# Editing a nanobody against a DUF427 protein

The target is a DUF427 domain-containing protein from Ferroplasma sp.

Target sequence: MVHKIDYEKNGHHITVSPLKGRIKITLDGNTLAESTHALELKEDGYEKVYYIPLKDVKAEVIRSGTRTVCHYKGKASYYSMKLNDRIVKDAIWQYSDPSPEFTVLKDYVSFYTKNIDHVEISEE

Starting nanobody, numbered sequentially: QVQLQESGGGLVQPGGSLRLSCAASGDVSSINSVGWYRQSPGKQRELVATIDRSPPGTHVYSVKGRFTISRENAKNAWYLQMNSLKPEDTGVYYCHAIDSYWEESWGQGTQVTVSS

Co-folded model of the target and the binder:
């Protein structure tokens, strides 16, 4: 079981906790990811974000050369998603070299909201 | 490679304000994060403020509410606005950048002295 994270630094608050149940993420009728081991991340100034184990991603992905850094969460890498006959560039991010406080995120990914149309959470 | 040059430091009385500038040159389109750090006498360099392009969006951070980081896109410049300055804000202020390859660049620093 993943331990909860309750992080605060200079008035900026981030929590990470296990999401109970099964999450399924879809776009255009395609299942992008489905997991019973997702995390829920809440961060001041942002809507809630779901993190899903990389191994539970069902979409076809292509590793991207894009890299960014967040002062709070660490270094992020990206994947593009191949969907039917098009590529959705940098649709998925991973804090692949996370800050020490966020090492739980290392093997998890998340999807930009504009690249999903349904999030379903059900009891397992 | 990215080169950074700070300016705007100087001597100011307590309660005063200063605006520090950081001008970037070189491969500036690759910059994803800019921050300001300071080094007070006898202390280690510490973070003051950052502006990061990082998922899910842009993160802005400042240690003190009196300090505000901002960016002027047209000039590849970043600013640190410092208000209500106190003697403990005295130090050398450094601009710091991180690019798309996670490579770091530092400026040479600008001295800020808060004294009557």
């Amino acid at each position: 079981m993943v331990h909860k994270i309750d992080y605060e630094k200079n008035g900026h608050h981030i929590t990470v906790s296990p999401l109970k149940g099964r999450i399924k993420i879809t776009l255009d009728g395609n299942t992008l990811a489905e997991s019973t081991h997702a995390l829920e991340l809440k961060e001041d100034g942002y809507e809630k974000v779901y993190y899903i184990p990389l191994k539970d991603v069902k979409a076809e992905v292509i590793r991207s050369g894009t890299r960014t850094v967040c002062h709070y969460k660490g270094k992020a890498s990206y994947y593009s998603m191949k969907l039917n006959d098009r590529i959705v560039k940098d649709a998925i991010w991973q804090y692949s070299d996370p800050s020490p406080e966020f090492t739980v995120l290392k093997d998890y990914v998340s999807f930009y909201t504009k690249n999903i149309d349904h999030v379903e959470i059900s009891e397992e | 490679q990215v080169q950074l040059q700070e300016s705007g430091g100087g001597l100011v009385q307590p309660g005063g304000s200063l605006r520090l500038s950081c001008a970037a040159s070189g491969d500036v389109s690759s910059i994803n994060s800019v921050g300001w750090y300071r080094q007070s006498p006898g202390k280690q360099r510490e973070l003051v403020a950052t502006i990061d392009r990082s998922p899910p969006g842009t993160h802005v951070y400042s240690v003190k509410g009196r300090f505000t980081i901002s960016r002027e896109n047209a000039k590849n410049a970043w600013y640190l606005q410092m208000n209500s300055l106190k003697p403990e804000d005295t130090g050398v202020y450094y601009c710091h950048a991180i690019d798309s390859y996670w490579e770091e660049s530092w400026g040479q620093g600008t001295q800020v002295t808060v004294s009557s």

Every structure and effect described here rests on computational prediction, not measurement.

## Candidate 1

Q: In the starting nanobody, our first template, CDR3 residue Tyr101 only grazes target Arg67. What happens on changing tyrosine 101 to tryptophan?

A: The edit is computed to be neutral, so the template stays. Tryptophan also just grazes Arg67, suggesting that a larger ring finds little to grip here.

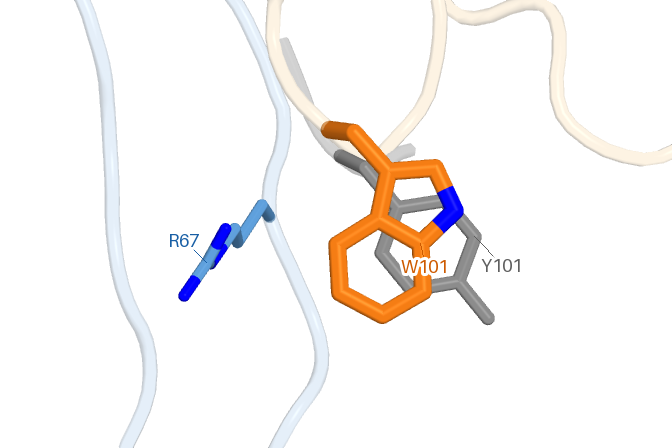
Tyrosine 101 to tryptophan beside target Arg67, with the old side chain gray, the new one orange and the target blue. Dashes in these pictures mark polar contacts in a single prediction; the text follows the consensus of the predictions, so the two can differ.

## Candidate 2

Q: In CDR2, His59 hydrogen-bonds to target Glu43 and Lys73 and rests against Tyr46 and Cys70. Binder Arg53 skims target Thr68 and Val69, and binder Gly57 skims Tyr46. How do arginine 53 to serine, glycine 57 to glutamate and histidine 59 to tryptophan fare together?

A: They are expected to hurt greatly. Glu57 lies against target Tyr46, Trp59 meets target His12 and Tyr46, and Ser53 remains marginal. Losing both histidine hydrogen bonds is a plausible cause, though no edit is isolated.

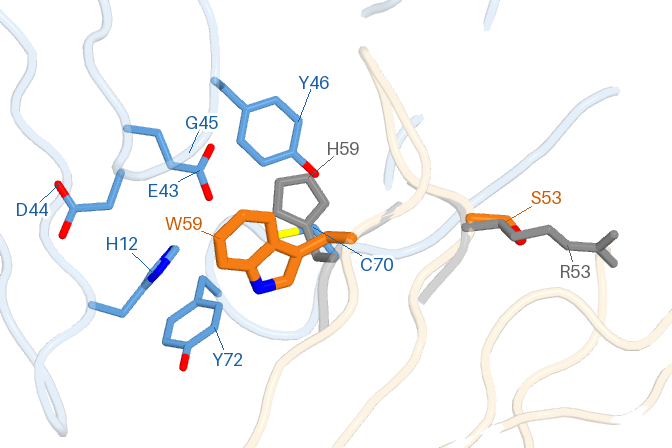
Histidine 59 to tryptophan and arginine 53 to serine, with target His12, Glu43, Tyr46 and Cys70.

## Candidate 3

Q: Ser54 in CDR2 sits against target Cys70, and Ile98 in CDR3 against target Val69. What follows from serine 54 to asparagine with isoleucine 98 to threonine?

A: The pair is computed to be unfavorable. Both contacts persist, and Asn54 adds hydrogen bonds to target Lys73 and Tyr95. However, binder Pro55 loses its hold on target Ala76 and Tyr95, which may outweigh the gains.

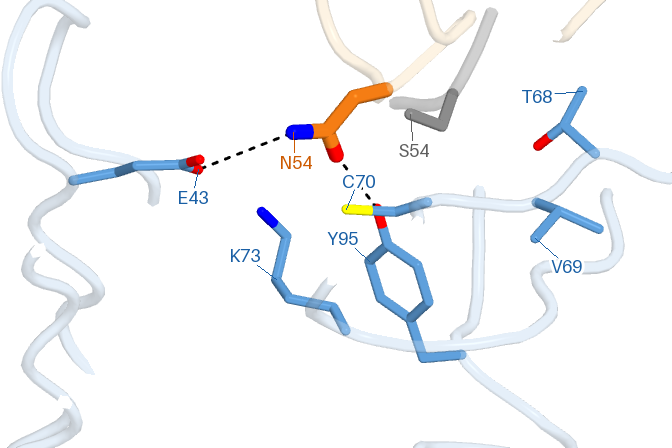
Serine 54 to asparagine near target Cys70, Lys73 and Tyr95.

## Candidate 4

Q: CDR2's Asp52 presses against target Cys70 and His71 and hydrogen-bonds to the latter's backbone, while binder Gly57 brushes target Tyr46. What about aspartate 52 to tyrosine plus glycine 57 to phenylalanine?

A: This is expected to hurt badly. No reliable binding arrangement emerges, so there are no new contacts to read. Two bulky rings may crowd a loop that fits with small residues.

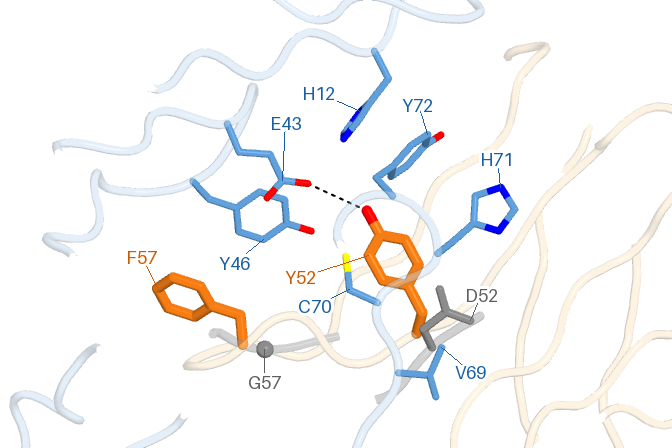
Aspartate 52 to tyrosine and glycine 57 to phenylalanine, with target Tyr46, Cys70 and His71.

## Candidate 5

Q: Pro55 in CDR2 nestles among target Ala76, Tyr78, Trp93 and Tyr95, its backbone hydrogen-bonding to Tyr95. Ser33 in CDR1 and Tyr101 in CDR3 lightly touch target Val69 and Arg67, respectively. What do serine 33 to aspartate, proline 55 to glutamate and tyrosine 101 to histidine do?

A: The set is computed to be strongly unfavorable, and the nanobody cannot be placed with confidence. Putting a charge in proline's aromatic pocket could be costly, but the other edits may also be responsible.

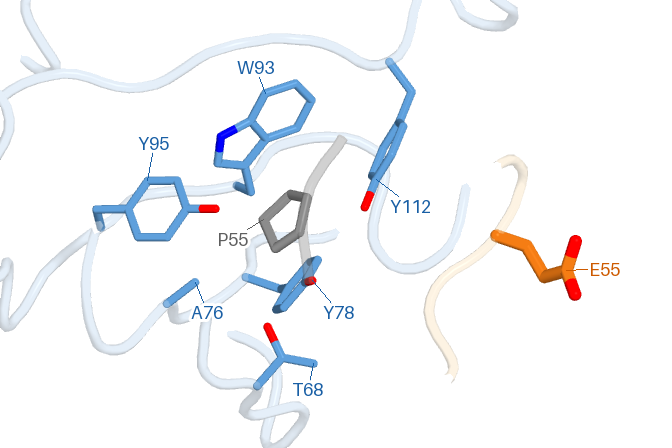
Proline 55 to glutamate, overlaid on the template's pose, among target Ala76, Tyr78, Trp93 and Tyr95.

## Candidate 6

Q: Binder Ser54 contacts target Cys70, the backbone of CDR2's Thr58 hydrogen-bonds to target Tyr46, and CDR3's Ser100 skims target Gly65 and Arg67. What is the effect of serine 54 to proline, threonine 58 to lysine and serine 100 to aspartate?

A: Together they are expected to hurt severely. Pro54 and Lys58 keep the old interactions and Asp100 stays peripheral, so the contacts do not explain the drop.

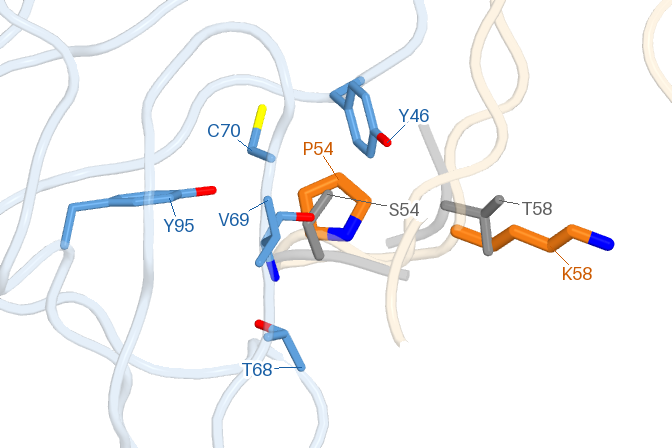
Serine 54 to proline and threonine 58 to lysine, with target Tyr46, Cys70 and Tyr95.

## Candidate 7

Q: Pro56 in CDR2 leans on target Tyr46 and Trp93. How does proline 56 to tyrosine fare?

A: This single edit is computed to be highly unfavorable, leaving no trustworthy placement for the nanobody. Despite the aromatic neighbors, the site may lack room for a broad, rigid ring.

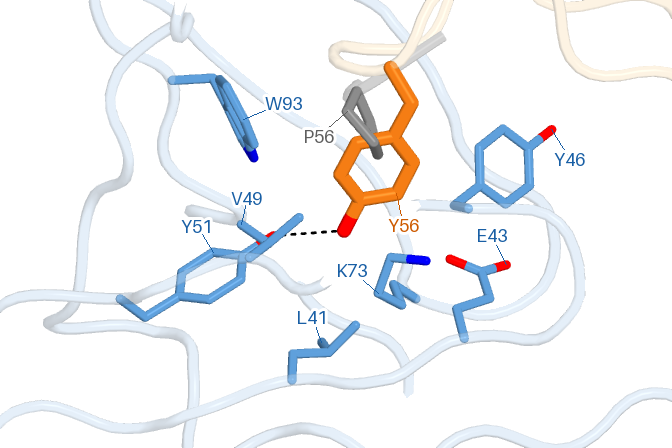
Proline 56 to tyrosine among target Tyr46, Tyr51, Lys73 and Trp93.

## Candidate 8

Q: Trp102 in CDR3 covers target Arg67, Lys75 and Ala76 and hydrogen-bonds to the Thr68 backbone. What comes of tryptophan 102 to histidine?

A: Little change is expected, and the template is kept. His102 retains only the Arg67 and Lys75 contacts. New hydrogen bonds elsewhere, including one between the backbones of binder Ser100 and target Arg67, may compensate.

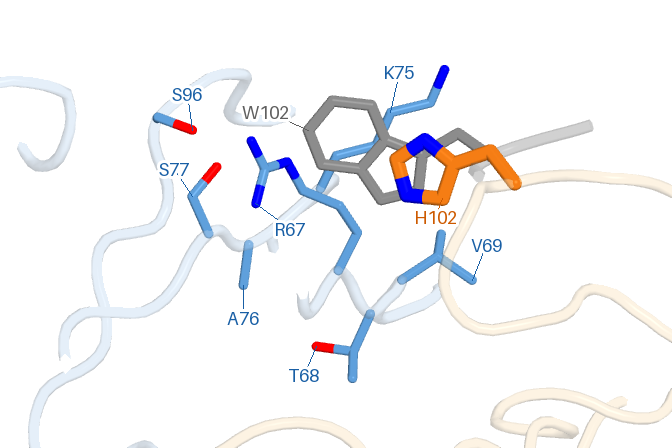
Tryptophan 102 to histidine beside target Arg67, Thr68, Lys75 and Ala76.

## Candidate 9

Q: Binder Pro56 touches target Tyr46 and Trp93, while binder His59 hydrogen-bonds to target Glu43 and Lys73. What if proline 56 to alanine accompanies histidine 59 to phenylalanine?

A: The combination is expected to hurt greatly. Ala56 meets target Tyr112 instead, and binder Pro55 slips from target Ala76 and Trp93. Phe59 still lies against Tyr46 but cannot make histidine's hydrogen bonds. Either edit could account for the loss.

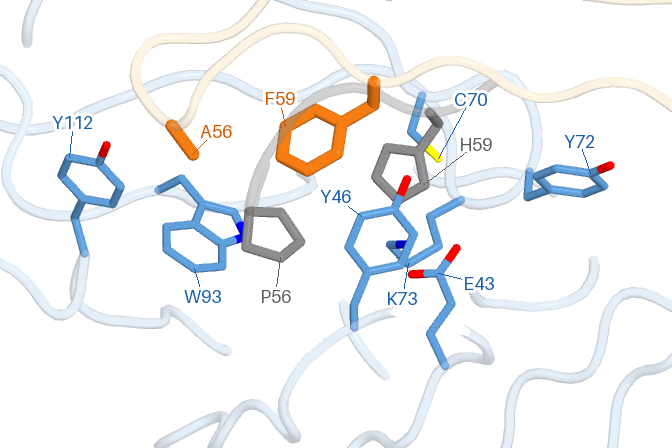
Histidine 59 to phenylalanine and proline 56 to alanine, with target Glu43, Tyr46, Lys73 and Trp93.

## Candidate 10

Q: The template still holds Pro56 against target Tyr46 and Trp93. What does proline 56 to glycine do alone?

A: It is computed to be unfavorable. Gly56 scarcely reaches target Tyr112, binder Ser54 leaves target Cys70, and binder Pro55 loses target Tyr78 and its hydrogen bond to Tyr95. Removing the side chain probably empties the site and loosens the loop.

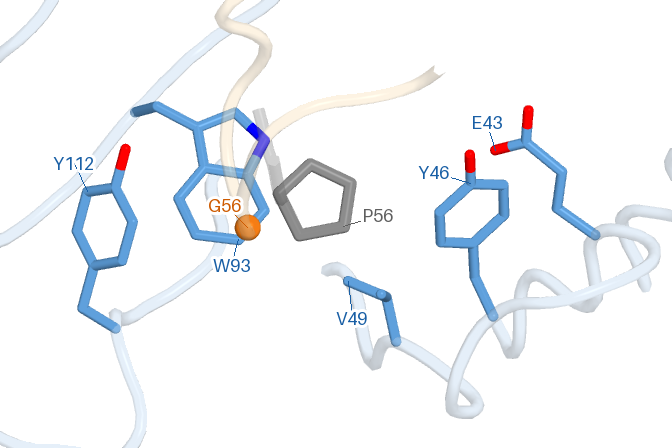
Proline 56 to glycine near target Tyr46, Trp93 and Tyr112.

## Candidate 11

Q: Binder Ser33 makes only glancing contact with target Val69. What happens with serine 33 to aspartate by itself?

A: The edit is expected to hurt badly, even though Asp33 gains a hydrogen bond to the Val69 backbone. The contacts do not explain this, but stripping water from a carboxylate beside a nonpolar valine could. The same edit may have contributed in candidate 5.

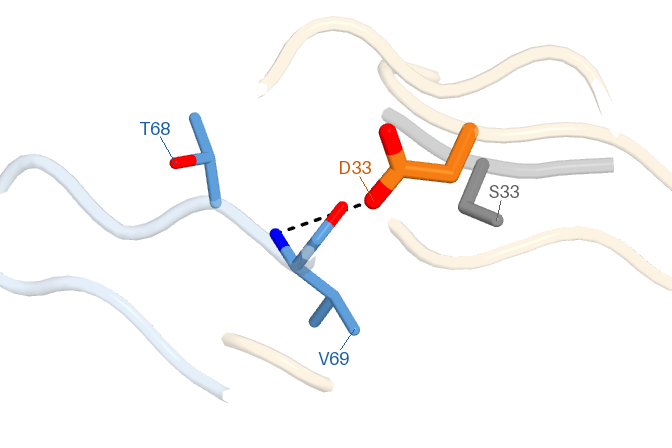
Serine 33 to aspartate beside target Thr68 and Val69.

## Candidate 12

Q: Binder Thr58 hydrogen-bonds through its backbone to target Tyr46, binder His59 bonds to target Glu43 and Lys73, and binder Trp102 to the backbone of target Thr68. How do threonine 58 to histidine, histidine 59 to phenylalanine and tryptophan 102 to phenylalanine fare?

A: The trio is computed to be unfavorable. Phe59 contacts target Glu43 and Tyr46, Phe102 covers target Arg67, Val69 and Lys75, and His58 only brushes Tyr46. All those hydrogen bonds disappear, and packing apparently cannot replace them.

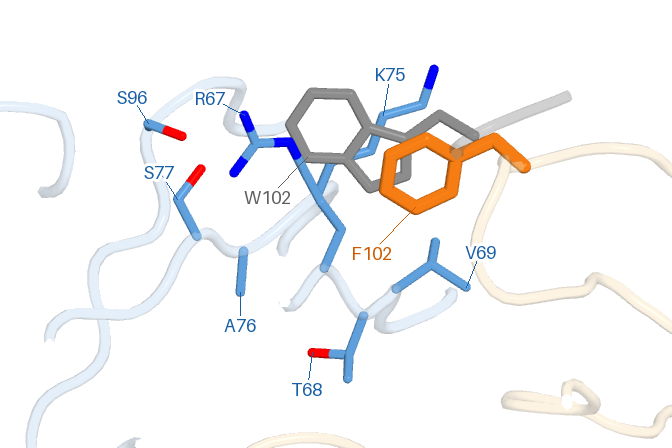
Tryptophan 102 to phenylalanine with target Arg67, Thr68, Val69 and Lys75.

## Candidate 13

Q: Binder Pro56 rests on the rings of target Tyr46 and Trp93. What results from proline 56 to glutamate?

A: This edit is expected to help, and the candidate becomes the template. Glu56 forms a salt bridge with target Lys73, hydrogen-bonds to Tyr51 and Tyr95, and lies against Tyr46 and Tyr95. Slimmer than tyrosine and longer than alanine, it seems to reach polar partners that outweigh the nearby negative charge of target Glu43.

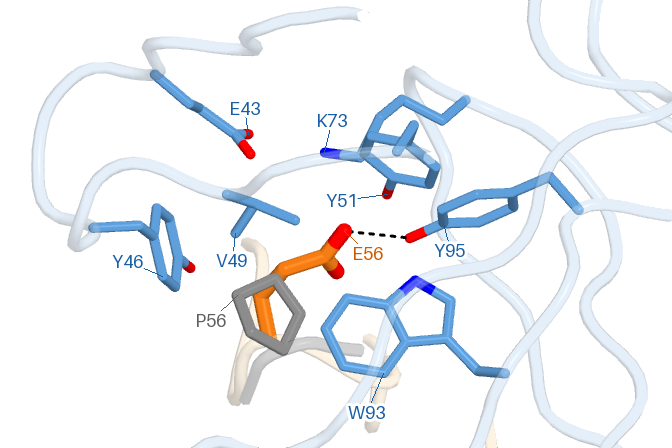
Proline 56 to glutamate among target Glu43, Tyr46, Tyr51, Lys73 and Tyr95.

## Candidate 14

Q: In the Glu56 template, Ser33 skims target Val69 and Tyr101 skims target Arg67. What do serine 33 to phenylalanine and tyrosine 101 to leucine bring?

A: The pair is computed to be favorable, and both edits join the template. Phe33 settles against target Val69 and His71, while the Leu101 backbone hydrogen-bonds to target Arg67. A nonpolar ring plausibly suits this patch better than aspartate does, although the credit cannot be divided between the edits.

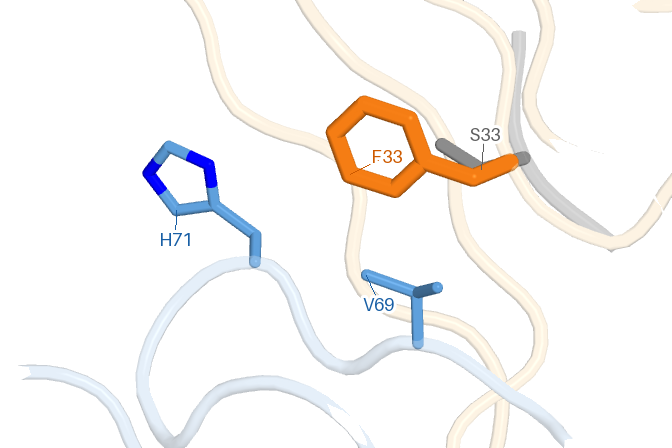
Serine 33 to phenylalanine beside target Val69 and His71.

## Candidate 15

Q: Binder Glu56 engages target Lys73, Tyr51 and Tyr95, the backbone of binder Thr58 bonds to target Tyr46, and binder Ser100 grazes target Gly65 and Arg67. What follows from glutamate 56 to proline, threonine 58 to histidine and serine 100 to glutamate?

A: The net effect is computed to be neutral, leaving the template unchanged. Pro56 contacts target Tyr46, Val49 and Trp93, His58 keeps the backbone bond, and Glu100 pairs backbones with target Arg67. Since glutamate is preferred to proline in candidate 13, the other edits may offset its removal.

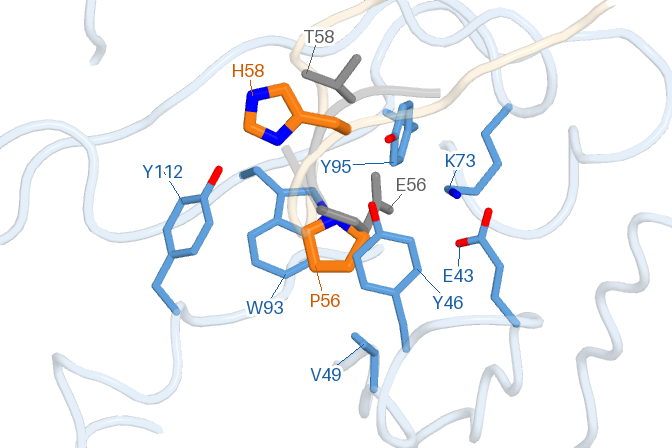
Glutamate 56 to proline and threonine 58 to histidine, with target Tyr46, Val49, Lys73 and Trp93.

## Candidate 16

Q: Binder Arg53 brushes target Thr68 and Val69. In CDR3, Asp99 has no steady contact and Ser100 skims target Gly65 and Arg67. What about arginine 53 to glutamate, aspartate 99 to asparagine and serine 100 to asparagine?

A: These edits are expected to help and are carried forward. Asn100 forms a backbone-to-backbone hydrogen bond with target Arg67, while Glu53 and Asn99 touch the target only lightly. Binder Asp52 gains target Val69, though binder Phe33 loses target His71. The backbone bond may contribute, but it also appears in neutral candidates, so the cause remains uncertain.

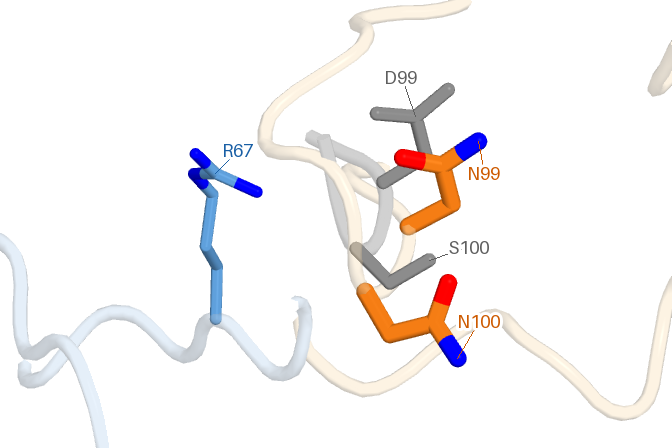
Serine 100 to asparagine and aspartate 99 to asparagine near target Arg67.

## The resulting design

Candidate 16 is the best overall, with a confidently modelled interface computed to be far more favorable than the starting one. It carries Phe33, Glu53, Glu56, Asn99, Asn100 and Leu101.

Final sequence: QVQLQESGGGLVQPGGSLRLSCAASGDVSSINFVGWYRQSPGKQRELVATIDESPEGTHVYSVKGRFTISRENAKNAWYLQMNSLKPEDTGVYYCHAINNLWEESWGQGTQVTVSS

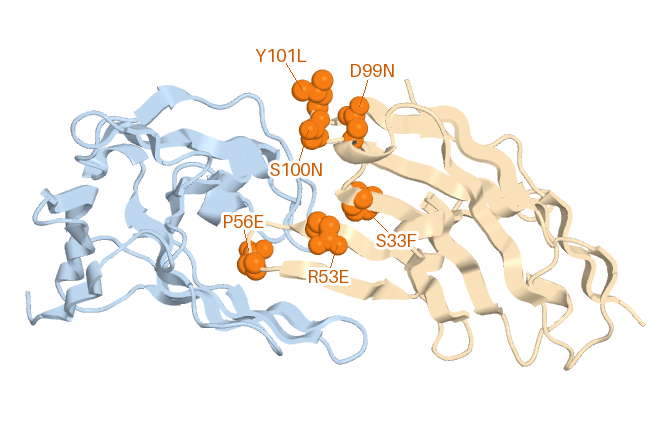
The whole final complex, with the target pale blue, the binder pale orange and side chains that differ from the start as orange spheres.

## What this target wants

The predictions favor an interface centered on CDR2. Binder Asp52 and Ser54 sit against target Cys70, and binder Pro55 occupies the pocket lined by target Tyr78, Trp93 and Tyr95. Glutamate at binder position 56, reaching target Lys73, Tyr51 and Tyr95, is the only edit computed to help on its own. Histidine appears preferred at binder position 59, where it hydrogen-bonds to target Glu43. Every candidate replacing it fares worse, though each carries other edits too.

Along target Arg67 to Val69, the favored design places nonpolar binder Phe33 and Ile98 against the valine, while binder Asn32, Asn100 and Trp102 hydrogen-bond to the target backbone. Binder position 101 appears tolerant, and 102 accepts histidine.

The predictions disfavor aspartate at binder position 33, tyrosine or glycine at 56, and aromatic rings introduced together at 52 and 57. They also caution against judging an edit by a new hydrogen bond alone, since its surroundings and the contacts lost nearby may matter more.